The binder covered a surface of the Algoriphagus RelE/ParE family toxin, part of a type II toxin-antitoxin system, that was formed by β-strands together with neighbouring loops and helical segments. Aromatic and aliphatic side chains lay there alongside threonines and acidic residues. The binder itself was a helical miniprotein of 87 residues. All structures and effects on binding described here were computed, and are presumably reasonable estimates rather than measurements.

Target sequence: MASEYDVTWTDFAEKQLDMIFDYYLLEAGHGIARKIVLNLIRKVEILKSFPETGQIEHLLPDEFRYLVEGNYKILYFIDSKSVVVIDVFDTRRNHTGIKRALE

Starting binder sequence: MLTEEERKIVTKALQLKLAMGSKEKKEAEKELKELIKKAKNPKIKEALKLIFELIGGKQPRVVMDLLVMIAKGNISPEEIIEFIKSN

A model of the two together, with the target as the first chain:
Amino acid sequence: MASEYDVTWTDFAEKQLDMIFDYYLLEAGHGIARKIVLNLIRKVEILKSFPETGQIEHLLPDEFRYLVEGNYKILYFIDSKSVVVIDVFDTRRNHTGIKRALE
Amino acid sequence: MLTEEERKIVTKALQLKLAMGSKEKKEAEKELKELIKKAKNPKIKEALKLIFELIGGKQPRVVMDLLVMIAKGNISPEEIIEFIKSN
């Protein structure tokens, strides 16, 4: 029986979700903002059972992976039985590297 | 240059530093202190202490920059120390 991983969001990753929500609240209203953020959260829930589902992030050490949901990358790493989500960012706004997306 | 073992240790320390900006702060802090205590190479030990002292939520950028530099594979413990001291 496969063990389930704990999923933890860093304060920075939660702030990124808040910023995404606020953007779509202004752009498209509460319903759409809520749906976009819930879709991101639901995507991450997959990692509880399948932590290696994400692609390896080649700009970082091999321990780092990402998921894609809509126009967003969800960056995380695996540590023992924990998944730590460290960032969520819009791929359309990052032309030169991961550093800019993490600001 | 970092040995493979040293690369893994520093990468783990940076991961723990990122986790210190989460609900798991106390556990991550304890694990990073243990890595510092166990480090045998004085320059690695110094680098880990500096990583521990980085200001948490305001410094994910410095941590991510170091991770990118480590992934490129051509960095020494001395260069890590200098980068942190300069930022």

In helix 1 of the starting binder, Thr11 rested on target Pro61, Lys12 formed a salt bridge with target Asp79, and Gln15 and Leu18 lay against target Phe64 and Phe77, with Leu18 also reaching target Ile86. Binder Gly21 made a backbone hydrogen bond with target Asp11, and Ser22 and Glu24 in the following loop met target Thr10 and Thr8, respectively. From helix 4, Pro60 contacted target Phe12, while Met64, Leu67 and Ala71 covered the patch formed by target Leu60, Pro61, Phe64 and Ile86. Each round mutated the best design so far, termed the template.

In round 1, the predicted strength of binding shrank greatly for the Thr11Pro and Leu18Arg variant. No reliable pose emerged, so new contacts could not be assigned. Proline, which lacks a backbone amide hydrogen, may have distorted helix 1 beside target Pro61, and arginine would have brought a charge among target Phe64, Phe77 and Ile86. Either could have sufficed, and the starting design remained the template.

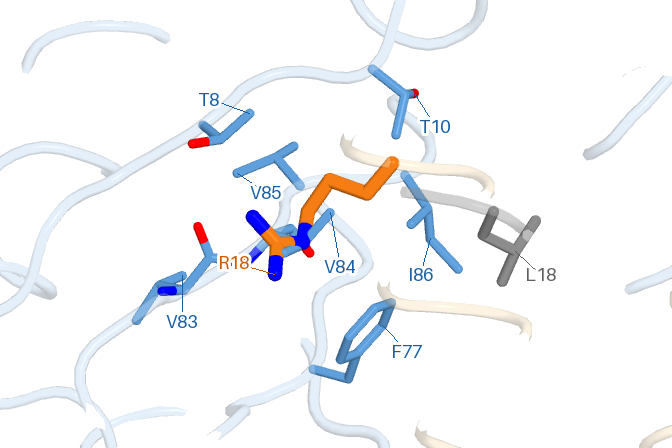
Leu18Arg is laid onto the template's pose near target Phe77 and Ile86, with the old side chain gray, the new one orange and target residues blue. Here and below, any dashes link polar atoms that lie close in one sampled model; the description keeps to bonds found in a majority of the models.

Round 2 evaluated Gln15Asp with Arg61Tyr, and this binder was predicted to bind far more weakly than the template. Its placement on the target was uncertain. Binder Arg61 had made no consistent contact, whereas Gln15 had lain against target Phe64 and Phe77. A short carboxylate facing those rings, near target Asp79, seemed the likelier cause, although the mutations were not separated.

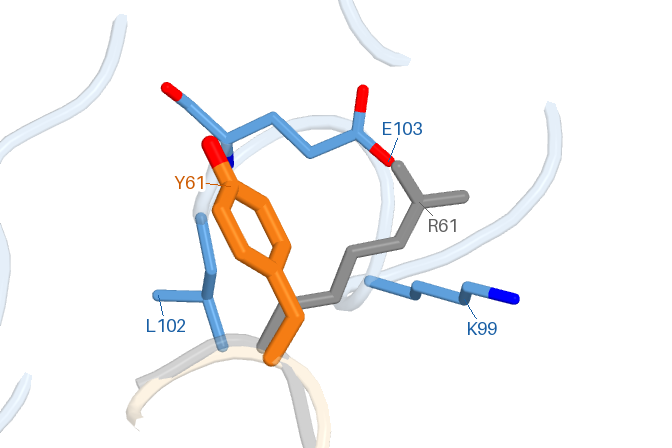
Arg61Tyr is laid onto the template's pose beside target Lys99, Leu102 and Glu103.

In round 3, modelling placed Gln15Met with Ala71Gly above the template. Binder Met15 kept the contacts with target Phe64 and Phe77 and extended to target Glu63 and Asp79, while Gly71 only grazed the target Leu60 and Pro61 on which alanine had rested. Elsewhere, binder Lys12 settled against target Asp79, binder Pro60 left target Phe12, and binder Glu24 approached the like charge of target Asp6. A flexible, nonpolar methionine plausibly suited the aromatic surface better than an amide, but the gain belonged to the pair. Both mutations entered the template.

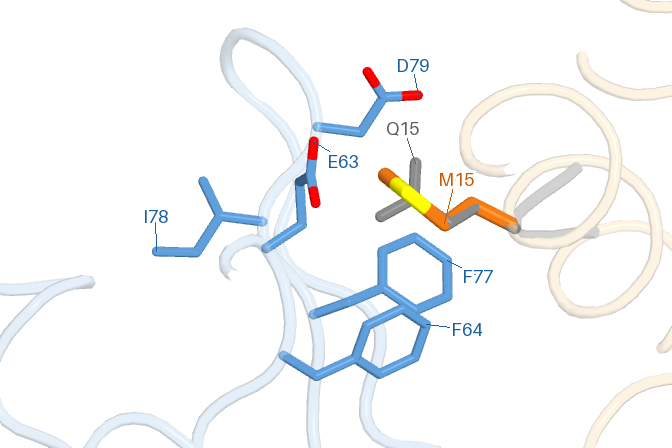
Gln15Met is shown with target Glu63, Phe64, Phe77 and Asp79.

Carrying Lys12Arg and Leu67Phe in round 4, the binder was expected to bind far worse than the template. Binder Arg12 preserved the salt bridge to target Asp79 but not the packing, and Phe67 added target Leu60 to its contacts with target Pro61 and Phe64. Binder Pro60 regained target Phe12, but Met15 lost target Asp79 and Glu24 lost target Thr8. The larger ring may have disturbed the fit, though these modest changes did not fully explain so large a loss.

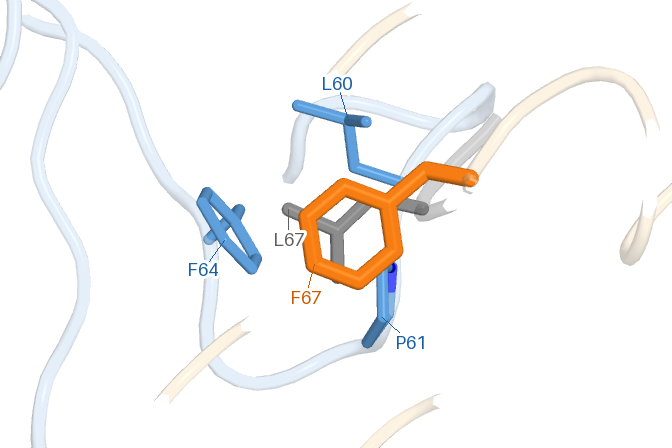
Leu67Phe is shown against target Leu60, Pro61 and Phe64.

In terms of predicted binding, Leu16Tyr with Gln59Trp in round 5 was a large step backward. Binder Leu16 had only brushed target Asp79, and Gln59 had no regular partner. The variant yielded no dependable pose, and the earlier contacts did not explain why this pair of peripheral aromatic residues was so costly.

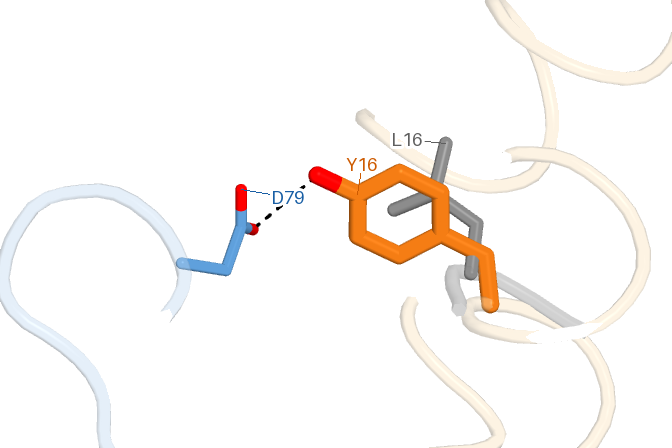
Leu16Tyr is shown near target Asp79.

For the Lys23Leu variant of round 6, the computed strength of binding declined. Lys23, in the binder loop after helix 1, had leaned on target Thr8, whereas leucine found no lasting contact. The long, flexible lysine probably reached a surface that the shorter, branched side chain could not.

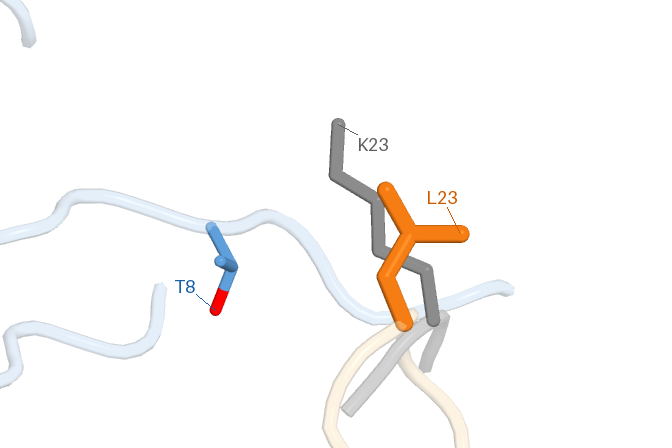
Lys23Leu is shown beside target Thr8.

Round 7 tested Ser22Ala, which was predicted to bind more weakly than the template. Alanine still rested on target Thr10, but binder Glu24 lost its contact with target Thr8 and also moved away from target Asp6. Because only a hydroxyl had been removed, serine may have helped to set the shape of the binder loop.

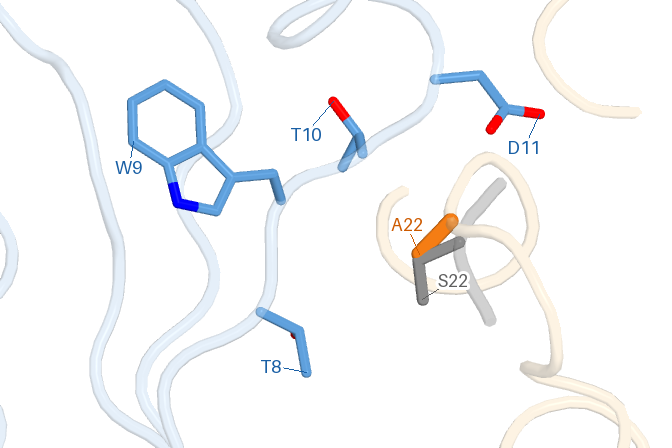
Ser22Ala is shown with target Thr8, Trp9, Thr10 and Asp11.

The prediction for Leu67Tyr in round 8 put it far below the template. Leucine had fitted against target Pro61 and Phe64, but the tyrosine variant could not be placed with confidence. This single mutation, taken with the phenylalanine of round 4, suggested that an aromatic ring was too bulky at binder position 67. Burying a hydroxyl may have added to the penalty.

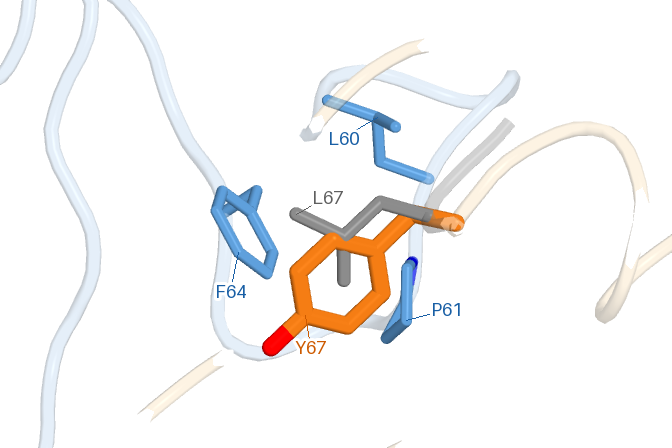
Leu67Tyr is shown with target Leu60, Pro61 and Phe64.

With Lys12Tyr and Met15Arg in round 9, the binder was modelled as binding far worse than the template, and no trustworthy pose was found. Tyrosine could not reproduce the salt bridge to target Asp79. Arginine might have paired with target Glu63 or Asp79, but it also replaced a nonpolar side chain over target Phe64 and Phe77 with one that is costly to remove from water. The two effects could not be disentangled.

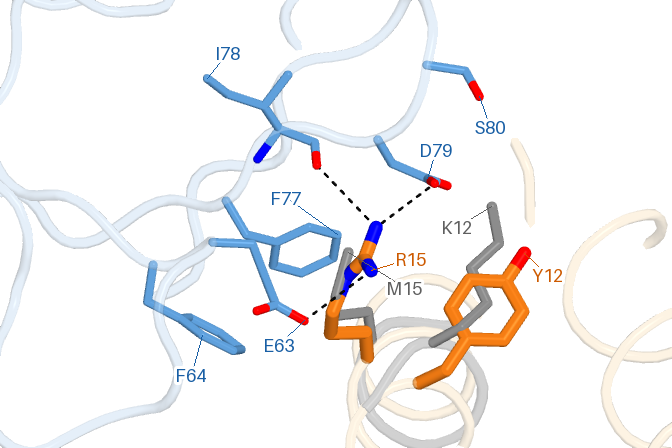
Met15Arg and Lys12Tyr are shown with target Glu63, Phe64, Phe77 and Asp79.

In round 10, Gln59Glu with Val68Ile was a step backward in computed binding. Binder position 59 remained without a steady partner. Ile68 packed against target Leu60, Ile98, Ala101 and Leu102, a region that valine had scarcely reached, and binder Pro60 returned to target Phe12. However, the backbone hydrogen bond between binder Gly21 and target Asp11 disappeared, as did the contact of binder Glu24 with target Thr8. Closer packing at helix 4 apparently came at a cost elsewhere, though the added charge could also have contributed.

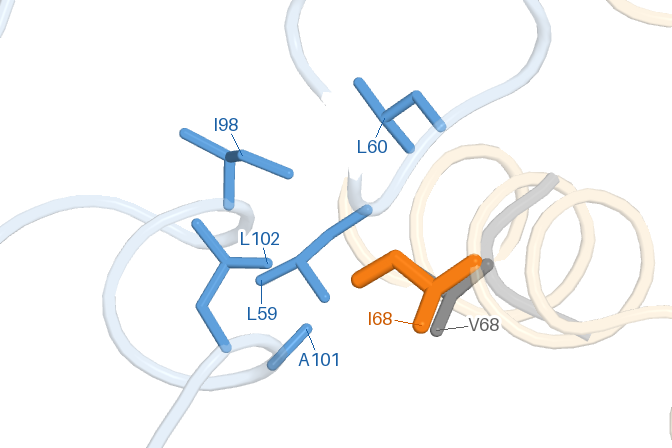
Val68Ile is shown among target Leu60, Ile98, Ala101 and Leu102.

For the Met64Asn variant of round 11, the expected strength of binding fell. Binder Met64 had spanned target Leu60, Ile86 and Ile98, whereas asparagine only skimmed the last of these. A short, polar amide was presumably unable to fill the space between the aliphatic side chains.

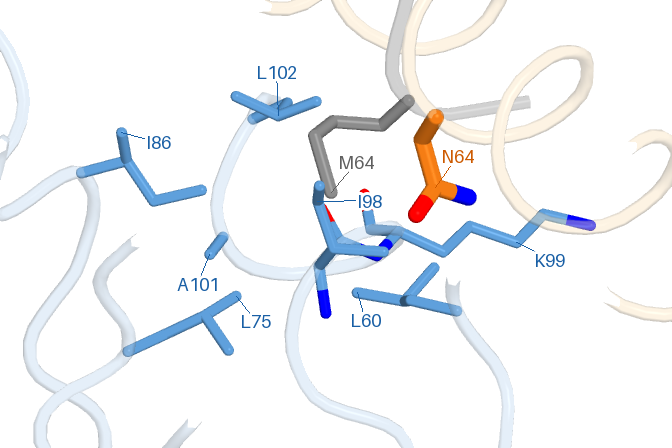
Met64Asn is shown among target Leu60, Leu75, Ile86 and Ile98.

Round 12 examined Lys12Gln with Val68Trp, and the predicted binding was weaker than that of the template. Binder Gln12 lost hold of target Asp79, while Trp68 lay against target Glu57, Leu59, Leu60, Leu75 and Phe89 in a shifted pose. Binder Pro60, Arg61 and Met64 now met target Phe12, but Met15 left target Asp79, Leu18 left target Phe64, and Gly21 lost its hydrogen bond. The new contacts of helix 4 seemingly failed to repay those surrendered by helix 1, and the round 3 design remained the template.

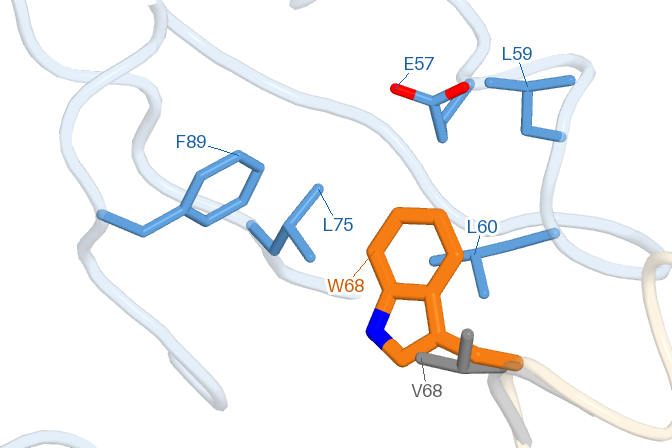
Val68Trp is shown with target Glu57, Leu59, Leu60, Leu75 and Phe89, with the old binder laid onto the new pose.

In round 13, the calculation ranked Pro60Phe above the template. Binder Pro60 had no stable contact in that design, whereas phenylalanine reached target Phe12, Asp87 and Gly97. Binder Val68 also closed onto target Leu60, and Glu24 drew away from target Asp6. The gain probably arose from the ring covering target Phe12 and its surroundings, although removing proline may also have adjusted helix 4. The mutation was carried forward.

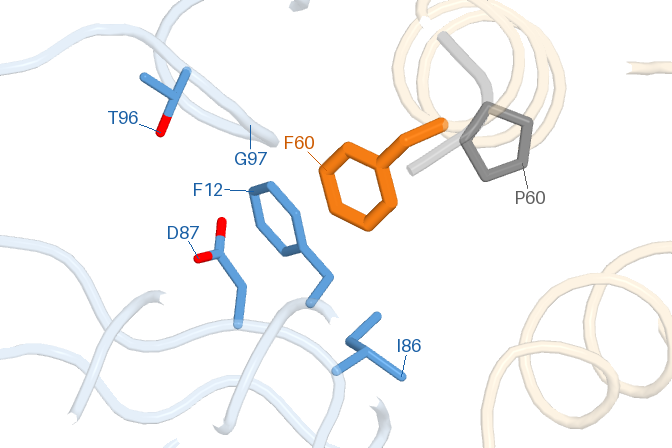
Pro60Phe is shown with target Phe12, Ile86, Asp87 and Gly97.

Carrying Arg61Leu in round 14, the binder was predicted to bind much like the template. The mutation removed a positive charge close to target Arg100, but leucine made only glancing contact with target Gly97. The repulsion had probably cost little, as is common for charges exposed to water, and binder Arg61 was retained.

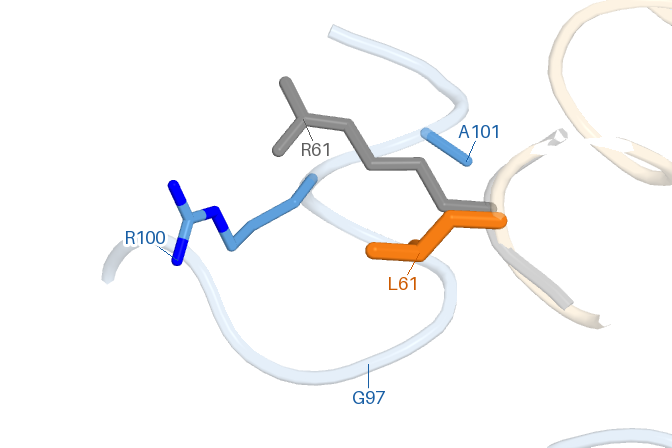
Arg61Leu is shown near target Gly97, Arg100 and Ala101.

In terms of modelled binding, Ser22Arg in round 15 was a major setback. Serine had sat against target Thr10, whereas arginine merely brushed target Trp9, Thr10 and Glu14. Although binder Val68 gained target Ala101, Gly21 lost its hydrogen bond to target Asp11, Glu24 left target Thr8, and Lys12 no longer packed against target Asp79. Together with Ser22Ala, this suggested that the binder loop fitted best with a residue here that was both small and polar.

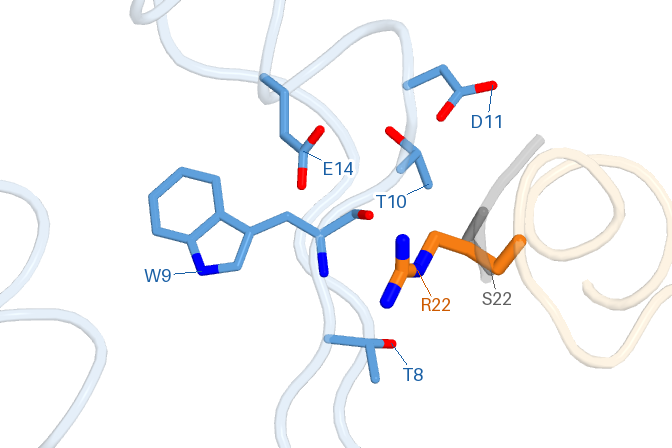
Ser22Arg is shown with target Trp9, Thr10, Asp11 and Glu14.

For the Thr11Trp and Met15Phe variant of round 16, the predicted strength of binding dropped sharply, and the pose was left unresolved. Binder Thr11 had already been in contact with target Pro61, and Met15 with target Phe64, Phe77 and their acidic neighbours. Two rigid rings may have crowded helix 1 off this surface, but neither could be blamed individually.

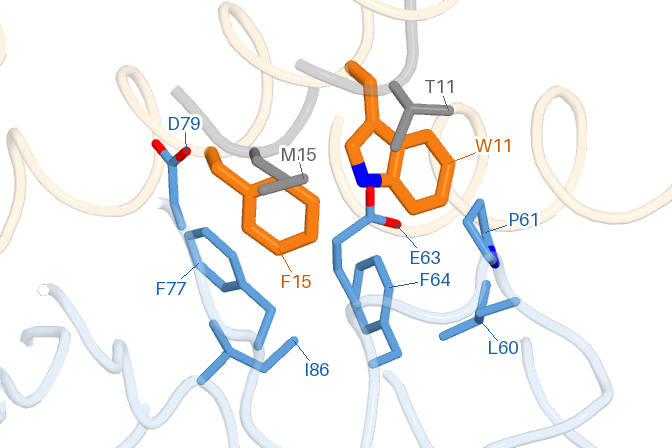
Met15Phe and Thr11Trp are shown with target Pro61, Glu63, Phe64, Phe77 and Asp79.

Round 17 evaluated Glu24Leu with Leu67Ala, and this binder was predicted to bind more strongly than the template. Binder Leu24 gave up the hydrogen bond that glutamate had made to target Thr8 but stayed packed against it. Ala67 lost target Phe64 and only lightly touched target Leu59, Leu60 and Pro61. Meanwhile, binder Phe60 gained target Ile86, and Arg61 moved clear of target Arg100. Less bulk at position 67 may have let helix 4 settle, consistent with the losses seen with aromatic residues there, but removing the loop charge could equally have helped. Both mutations were kept.

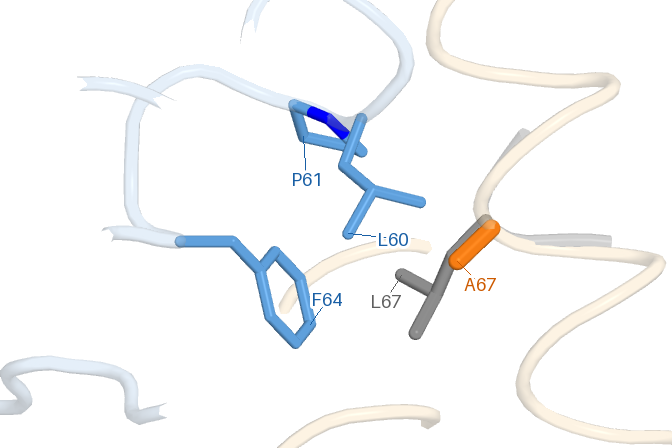
Leu67Ala is shown with target Leu60, Pro61 and Phe64.

The round 17 design was the best overall, with predicted binding far better than that of the starting design. It combined Gln15Met, Glu24Leu, Pro60Phe, Leu67Ala and Ala71Gly, and its interface was modelled with confidence.

Final binder sequence: MLTEEERKIVTKALMLKLAMGSKLKKEAEKELKELIKKAKNPKIKEALKLIFELIGGKQFRVVMDLAVMIGKGNISPEEIIEFIKSN

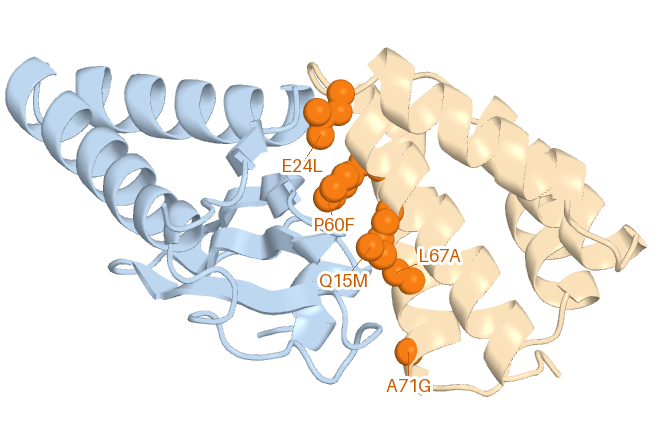
The final complex is shown with the target pale blue, the binder pale orange and the side chains that differ from the start as orange spheres.

Taken together, the predictions favored a binder that covered the nonpolar surface of the target with side chains of matching size. Binder Met15 and Leu18 lay over target Phe64 and Phe77, a long hydrophobic residue at binder position 64 bridged target Leu60, Ile86 and Ile98, and an aromatic ring at binder position 60 met target Phe12. Positions 60 and 64 had the support of single mutations. Around this core, the favored designs kept the salt bridge from binder Lys12 to target Asp79, the backbone hydrogen bond from binder Gly21 to target Asp11, and a loop presenting a small, polar Ser22 and a long Lys23 to target Thr10 and Thr8. Methionine at binder position 15, leucine at 24 and small residues at 67 and 71 were favored only as members of pairs.

The predictions disfavored aromatic bulk at binder position 67, a short polar residue at 64 and either replacement tried at 22. Less certainly, because the evidence came from paired mutations, they argued against charge at 15 or 18, proline or tryptophan at 11, a ring at 15, and larger residues at 68, whose extra packing coincided with the loss of the backbone hydrogen bond to target Asp11.